Side-chain changes in a minibinder for a Hexamita inflata cystatin domain

Target, the cystatin domain: MSCGHNCKCGGVQQQTNTDLDEMVRAGLVQKLEEKGKHFVKVTKKTTQVVSGIMYSLELELQEGKAFVKLWAKADRTFELVEYKDL

Starting binder, 72 residues: SEAEDRAFVRFMINMIQLALSQGKFRAAVEAARTLFRLMGVDPNDPEQLRRFGRKYPDAARLAMDVLRAANQ

Predicted structure:
């Protein structure tokens, strides 16, 4: 284990793959389109279990790189909690 | 639609697994209960559970394992 001390994630999980579930990807694409942004791919992903899953994502968009926090709620809805152009 | 239900079930499996991996057992129990509730399945009714399990065997096994552990 190379993360050093106890991984003090506090509920935050580091993930080595950037794949998104089909439902989550569709929700992300819709939220980005509402902002006039065009999804290309996820370049970094971390997840945290809340009432649902909070995704912290670095994205490649047609417009450039961005960081988002996407809340995938257990009721099948999504909220874009944070958006930042990088 | 049936495609939307499959995608939801897959998302809930992922949430249960993440909760367990983070040691958040109560969150895993809540997710398992939410899965059955939103899919319209009473897990205490053997017929409903069998019908669900034929369609979503991995979800049924995981969610029931969590609910049974909660009753220990």
């Amino acid at each position: 284990m190379s993360c050093g001390h106890n991984c003090k994630c506090g509920g935050v999980q580091q993930q080595t793959n950037t794949d998104l579930d089909e439902m989550v990807r569709a929700g992300l694409v819709q939220k980005l389109e509402e902002k006039g942004k065009h999804f290309v791919k996820v370049t970094k992903k971390t997840t945290q279990v809340v009432s649902g899953i909070m995704y912290s994502l670095e994205l490649e968009l047609q417009e450039g790189k961005a960081f988002v926090k996407l809340w995938a709620k257990a009721d099948r809805t999504f909220e874009l909690v944070e958006y930042k152009d990088l | 639609s049936e495609a939307e239900d499959r995608a939801f079930v897959r998302f809930m499996i992922n949430m249960i697994q993440l909760a367990l991996s983070q040691g958040k057992f109560r969150a895993a129990v809540e997710a398992a209960r939410t899965l059955f509730r939103l899919m319209g399945v009473d897990p205490n009714d053997p017929e409903q559970l069998r019908r669900f399990g034929r369609k979503y065997p991995d979800a049924a096994r995981l969610a029931m394992d969590v609910l049974r552990a909660a009753n220990q």

The site on the target takes in helix residues E22, M23 and V24, strand residues T47, V49, I53, Y55, A72, K73 and R76, and loop residues D21, G52, A74 and D75. Nothing here comes from an assay: every structure and every effect on binding is a model's prediction.

At the start, the binder's first helix lies across this site. Its D5 forms a salt bridge with target R76, its N14 hydrogen-bonds to target D21, and its F8, F11, M15, L18, A19 and Q22 rest against the surface. Binder K24, in the following loop, reaches target V49. Each variant makes one change to the reference, meaning the best design so far, initially the starting binder.

Is the L38Q variant predicted to be an improvement over the reference for binding the target?

Result: Yes, a large one, and it becomes the reference. In the binder's second helix, L38 only grazes target A74. Glutamine lightly touches target A74, D75 and R76, while binder M12 gains a contact with A74. A neutral amide plausibly suits this charged patch better than leucine, though such light contacts hardly explain the size of the gain.

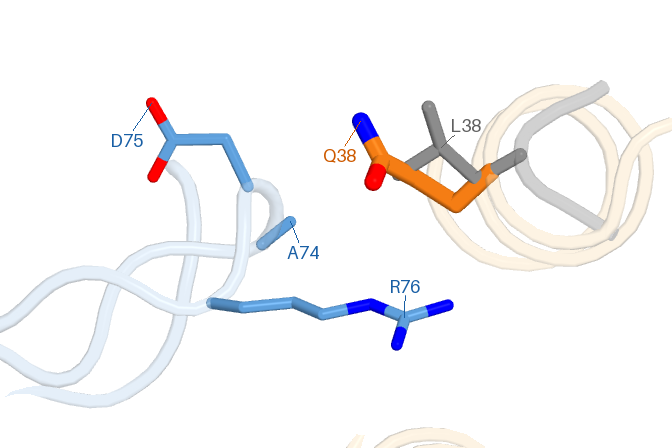
L38Q beside target A74, D75 and R76, with the old side chain gray, the new one orange and target residues blue. Dashes in these pictures mark polar contacts in a single prediction; only those that persist from model to model count as bonds in the text.

In what direction, if any, would K24Q move predicted binding?

Result: No direction; it stays about level, and K24 is kept. This binder loop lysine hydrogen-bonds to the backbone of target V49, whereas glutamine only brushes that residue. The bond appears dispensable, at least when lost by itself.

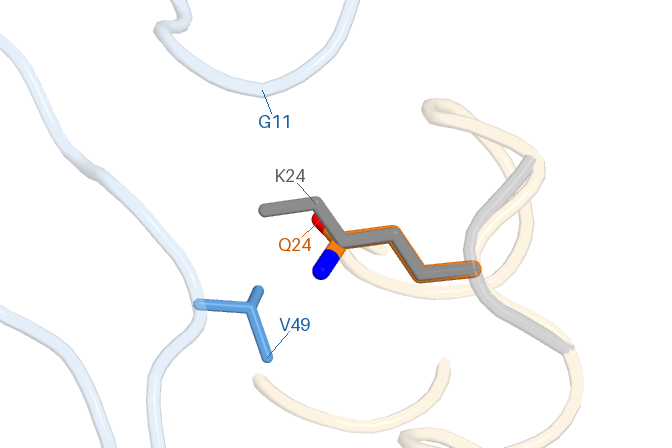
K24Q near target G11 and V49, with the old binder laid onto the new pose.

Relative to the reference, would F11I be expected to raise or lower binding?

Result: Lower it sharply, most likely, so F11 stays. From the binder's first helix, its ring lies against target M23, V24, I53 and A72. With isoleucine, the model cannot place the binder reliably. A shorter, branched side chain probably cannot span this hydrophobic patch.

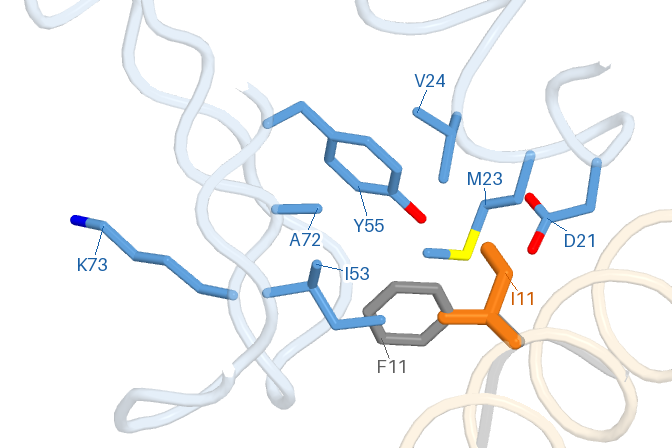
F11I overlaid on the earlier pose, among target M23, V24, I53, Y55 and A72.

What happens to predicted binding when the binder carries F8V?

Result: It probably deteriorates a great deal, and F8 is retained. One helical turn before binder F11, this ring packs against target M23 and R76. The valine variant has no dependable bound structure. Methionine and arginine both make good partners for an aromatic face, which valine lacks, and valine also fills much less space.

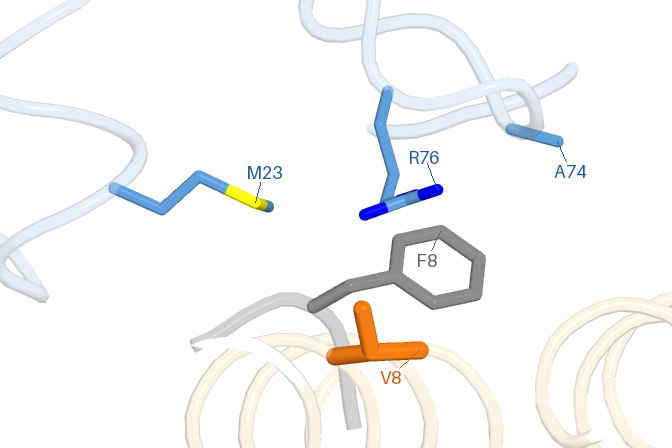
F8V with target M23, A74 and R76.

Is the M15L variant a predicted improvement over the reference?

Result: Yes, and the new reference carries L38Q and M15L. Binder M15, in the first helix, sits against target G52 and I53. Leucine keeps both contacts and adds target V49. Its compact, forked end may fit this nonpolar surface more snugly than flexible methionine.

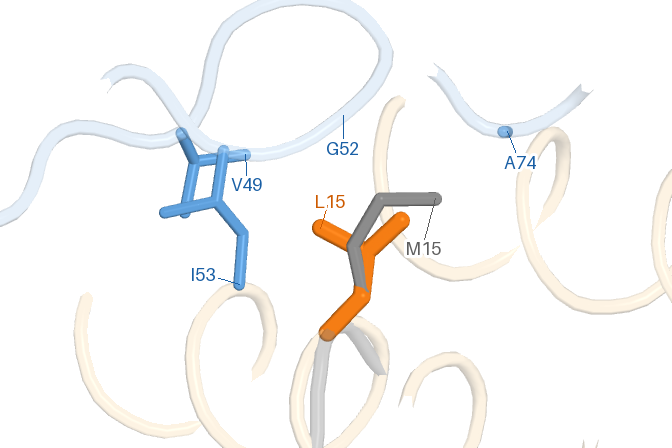
M15L with target V49, G52, I53 and A74, the old binder laid onto the new pose.

In what direction, if any, would A19E move modelled binding?

Result: Steeply downward, so A19 remains. Late in the binder's first helix, alanine just reaches target V49. Glutamate packs against that valine, but binder L15 and K24 stop doing so, and binder Q38 loses a backbone hydrogen bond that it makes with target R76 in the reference. A larger, charged group seems to crowd this nonpolar spot.

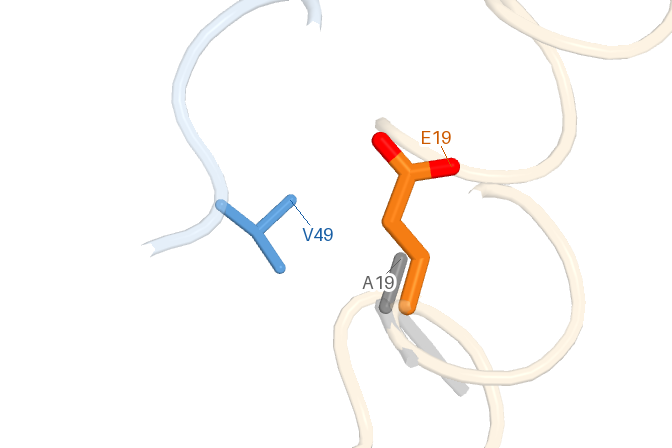
A19E beside target V49.

Would Q38R be expected to raise or lower binding relative to the reference?

Result: Lower it, most likely; Q38 stays. In the reference, binder Q38 lies against target D75 and has its backbone hydrogen bond with target R76. Arginine keeps only the D75 contact, and binder T34 comes away from target A74. A positive charge might seem a natural match for D75, but no salt bridge appears, and the target's R76 could repel it.

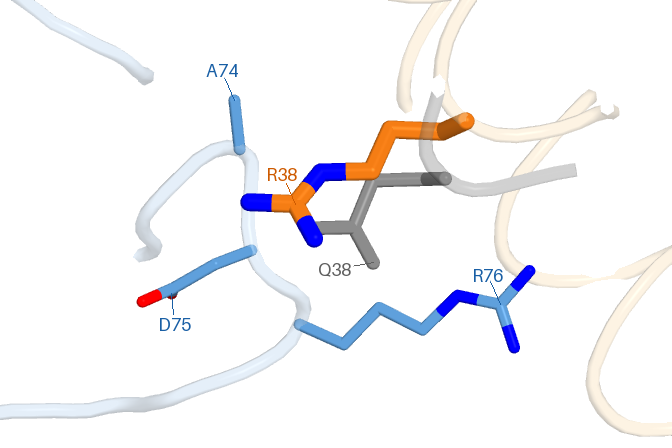
Q38R with target A74, D75 and R76.

What happens to computed binding when the binder carries A19L?

Result: It probably deteriorates severely, and the change is dropped. Leucine packs on target V49 where alanine only grazes it, but binder L15 and K24 lose their packing there, and K24 its hydrogen bond too. New contacts from binder E4 and Q38 to target R76 do not compensate. Since both glutamate and leucine displace the neighbors, bulk is a likelier problem than charge.

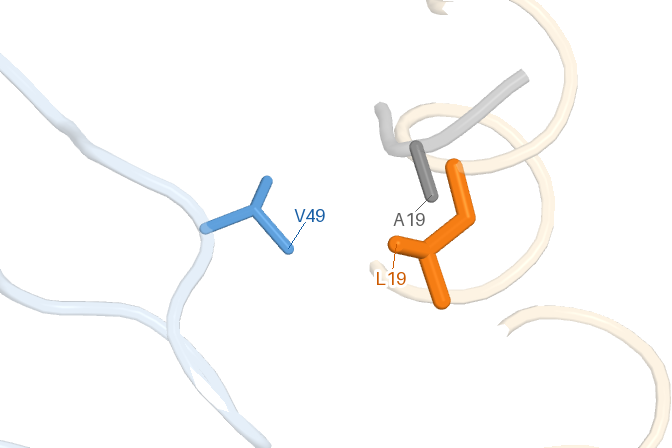
A19L beside target V49.

Is Q38K predicted to improve on the reference?

Result: No, it's a step backward and is set aside. Like arginine, lysine touches target D75 without the hydrogen bond to target R76, and binder T34 loses target A74. Binder Q22 gains a contact with target V49, but a long, positive side chain again seems a poorer fit at position 38.

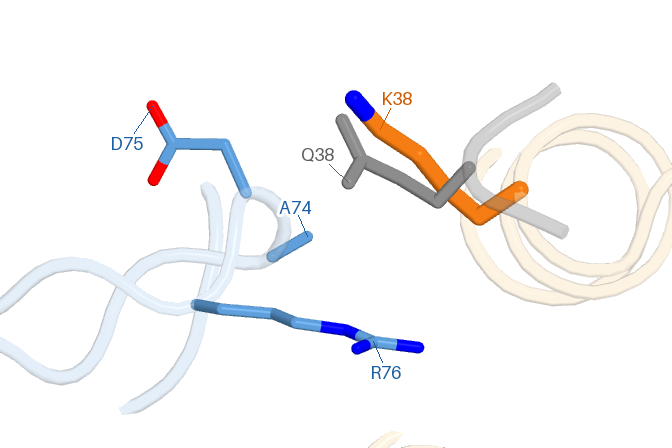
Q38K with target A74, D75 and R76.

Which way, if at all, would Q38W move predicted binding?

Result: Downward, leaving the reference unchanged. Tryptophan packs against both target D75 and R76, and binder Q22 picks up target V49. However, the hydrogen bond to R76 and the contact between binder T34 and target A74 both disappear. These losses recur with an uncharged residue, so positive charge cannot be the whole explanation at this position.

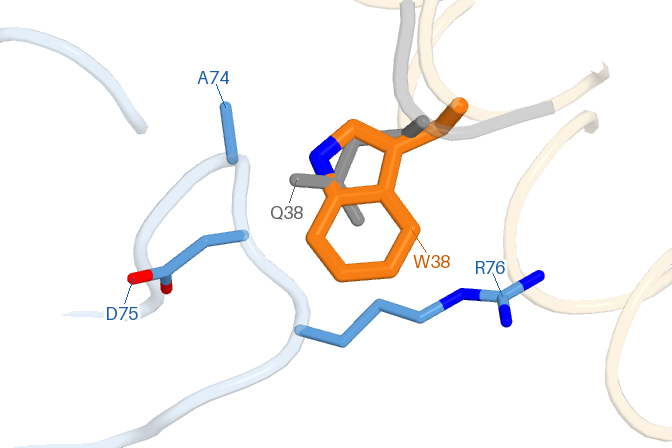
Q38W with target A74, D75 and R76.

Relative to the reference, would A7G be expected to raise or lower binding?

Result: Neither; it would likely leave binding about the same, and A7 is kept. Early in the binder's first helix, alanine rests on target M23, which glycine scarcely reaches. The methyl group seems to add little, perhaps because binder F8 and F11 also cover that methionine.

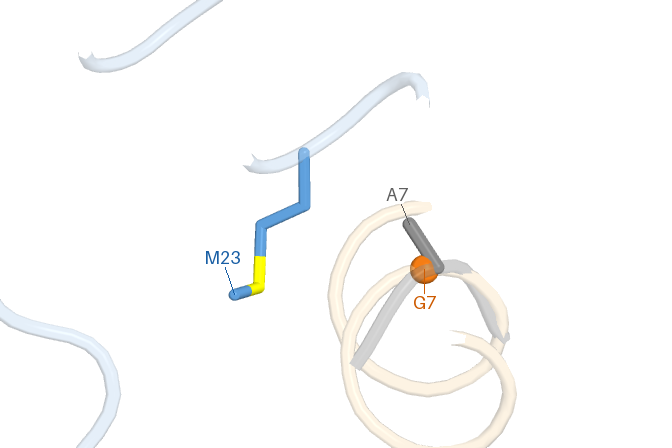
A7G beside target M23.

What happens to modelled binding when the binder carries Q38I?

Result: It probably deteriorates, so Q38 is retained. Isoleucine contacts target D75 but lacks the hydrogen bond with target R76, although binder E4 gains a backbone hydrogen bond with that residue. This time binder T34 is not displaced. Taken with leucine, arginine, lysine and tryptophan, the result suggests a preference for a medium-sized, neutral polar side chain here.

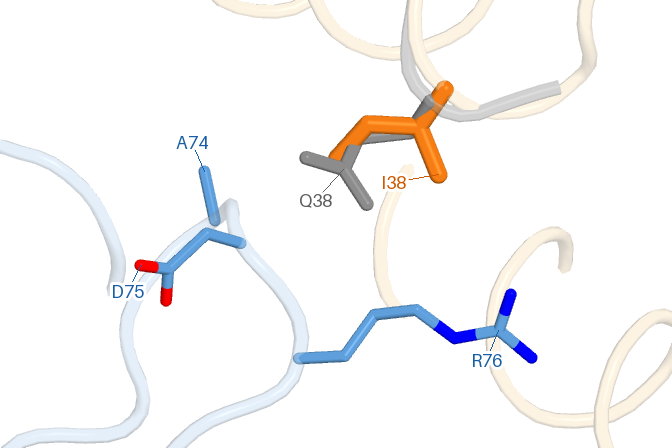
Q38I with target A74, D75 and R76.

Is the A7T variant a predicted improvement over the reference?

Result: No, it's a step backward, and A7 stays. Threonine packs against target E22 in place of alanine's partner, target M23. Glycine gives up most of the M23 contact at no evident cost, so the penalty more plausibly comes from threonine's added bulk or its branching, which helices tolerate poorly.

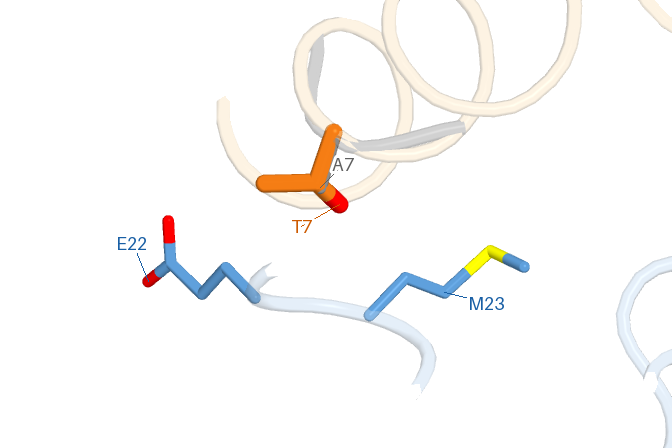
A7T with target E22 and M23.

In what direction, if any, would N14E move computed binding?

Result: It stays roughly put, and N14 remains. Midway along the binder's first helix, asparagine hydrogen-bonds to target D21. Glutamate, which would tend to avoid another acid, lies against target I53 instead. Either the new packing offsets the lost bond or neither matters much.

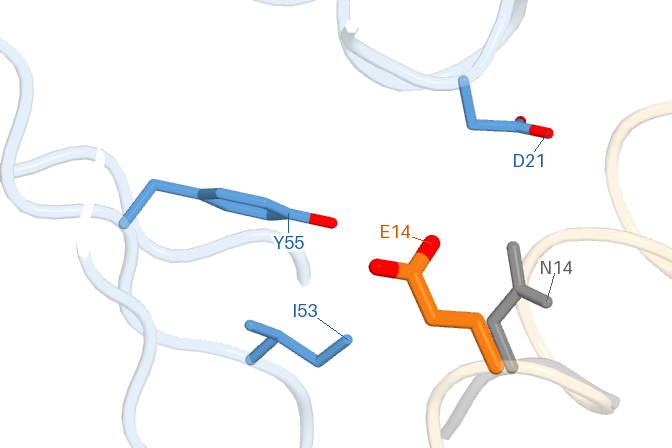
N14E with target D21, I53 and Y55.

Would S21E be expected to raise or lower binding compared with the reference?

Result: Neither, most likely, and it is not adopted. Near the end of the binder's first helix, S21 only brushes target K8. Glutamate finds no lasting partner, even in that lysine. Binder Q22 gains target V49 while binder L18 loses it, an exchange with little apparent effect.

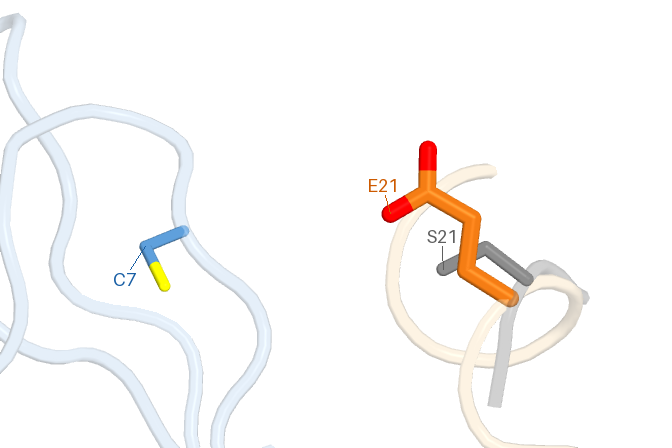
S21E near target C7.

What happens to predicted binding when the binder carries L15I?

Result: It probably deteriorates steeply, so L15 is kept. Isoleucine still meets target G52 and I53 but no longer target V49. Binder L18 also loses I53, and binder K24 loses both its hydrogen bond and its packing with V49. Leucine and isoleucine are isomers, which points to shape: branching next to the backbone may unsettle the helix's fit.

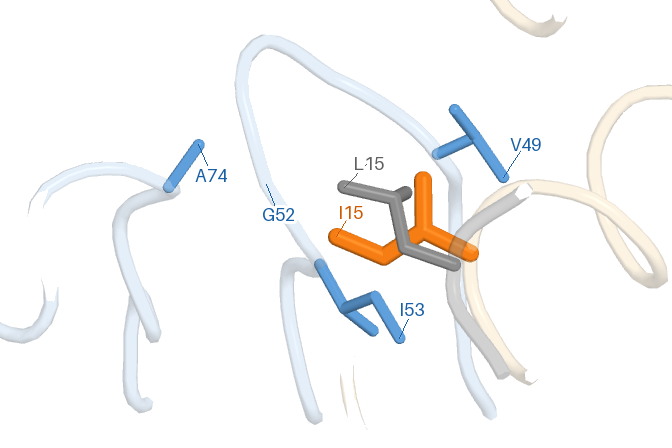
L15I with target V49, G52, I53 and A74.

Is S21L predicted to be an improvement over the reference?

Result: No, it's on par, and S21 stays. Leucine trades serine's faint touch on target K8 for no consistent contact, suggesting that this position lies outside the working interface. Binder Q38 loses its hydrogen bond with target R76 at no clear cost, so that bond alone is unlikely to explain glutamine's advantage.

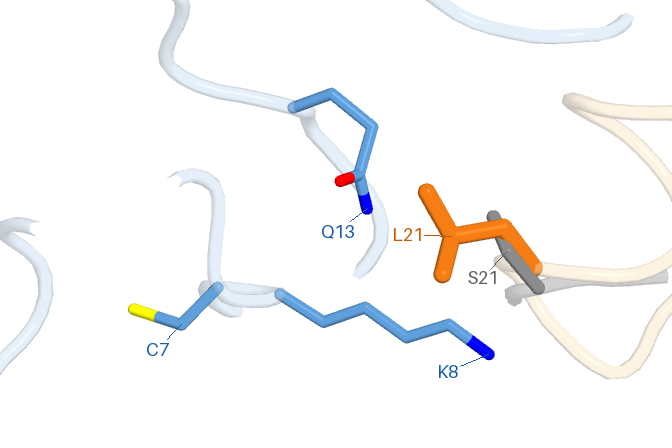
S21L near target C7, K8 and Q13.

In what direction, if any, would Q22S move modelled binding?

Result: Upward, and Q22S joins L38Q and M15L in the reference. At the end of the binder's first helix, Q22 packs on target G11 in the previous reference. Serine merely skims target V49, and binder L15 loses its own contact with that valine. A smaller side chain may relieve crowding, but the contacts do not account for the gain.

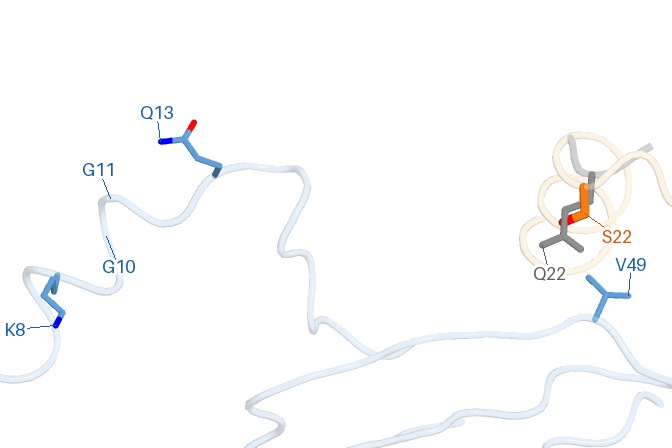
Q22S with target K8, G10, G11, Q13 and V49.

Relative to the reference, would L15Q be expected to raise or lower binding?

Result: Lower it greatly, most likely, and L15 is retained. Leucine packs against target G52 and I53, whereas the glutamine variant yields no trustworthy complex. Burying an amide against this largely nonpolar surface is probably costly.

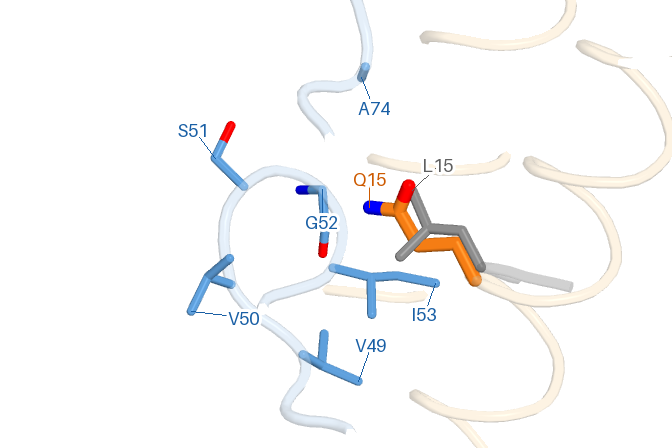
L15Q with target V49, V50, S51, G52, I53 and A74.

The best design overall carries M15L, Q22S and L38Q. It has a confidently modelled interface and is predicted to bind far better than the starting binder.

Its sequence: SEAEDRAFVRFMINLIQLALSSGKFRAAVEAARTLFRQMGVDPNDPEQLRRFGRKYPDAARLAMDVLRAANQ

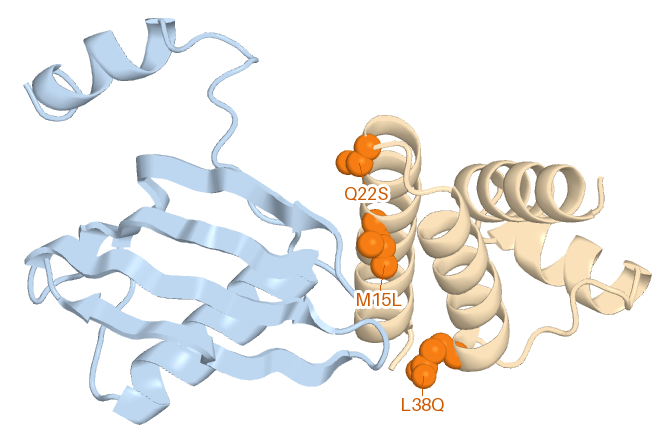
The whole final complex, with the target pale blue, the binder pale orange and side chains that differ from the start as orange spheres.

For this target, the predictions favor a helix presenting a well-shaped hydrophobic face, carried by binder positions 8, 11 and 15. Phenylalanine at 8 covers target M23, A74 and R76, and phenylalanine at 11 spans target M23, V24, I53 and A72. Leucine is the preferred residue at 15, over target G52 and I53. Binder M12 and T34 on target A74, binder L18 on target V49 and I53, and the salt bridge from binder D5 to target R76 round out the interface, though none of these binder residues is varied.

Around that core, the predictions favor small side chains: alanine at binder position 19, alanine or glycine at 7, and serine at 22. At 38 they favor glutamine over every alternative tried, even though it makes no firm target contact in the final model. Positions 14, 21 and 24 tolerate the changes tested. The choices to avoid, by these predictions, are smaller branched residues in place of either phenylalanine, isoleucine or glutamine at 15, bulk at 19, threonine at 7, and positive or hydrophobic side chains at 38.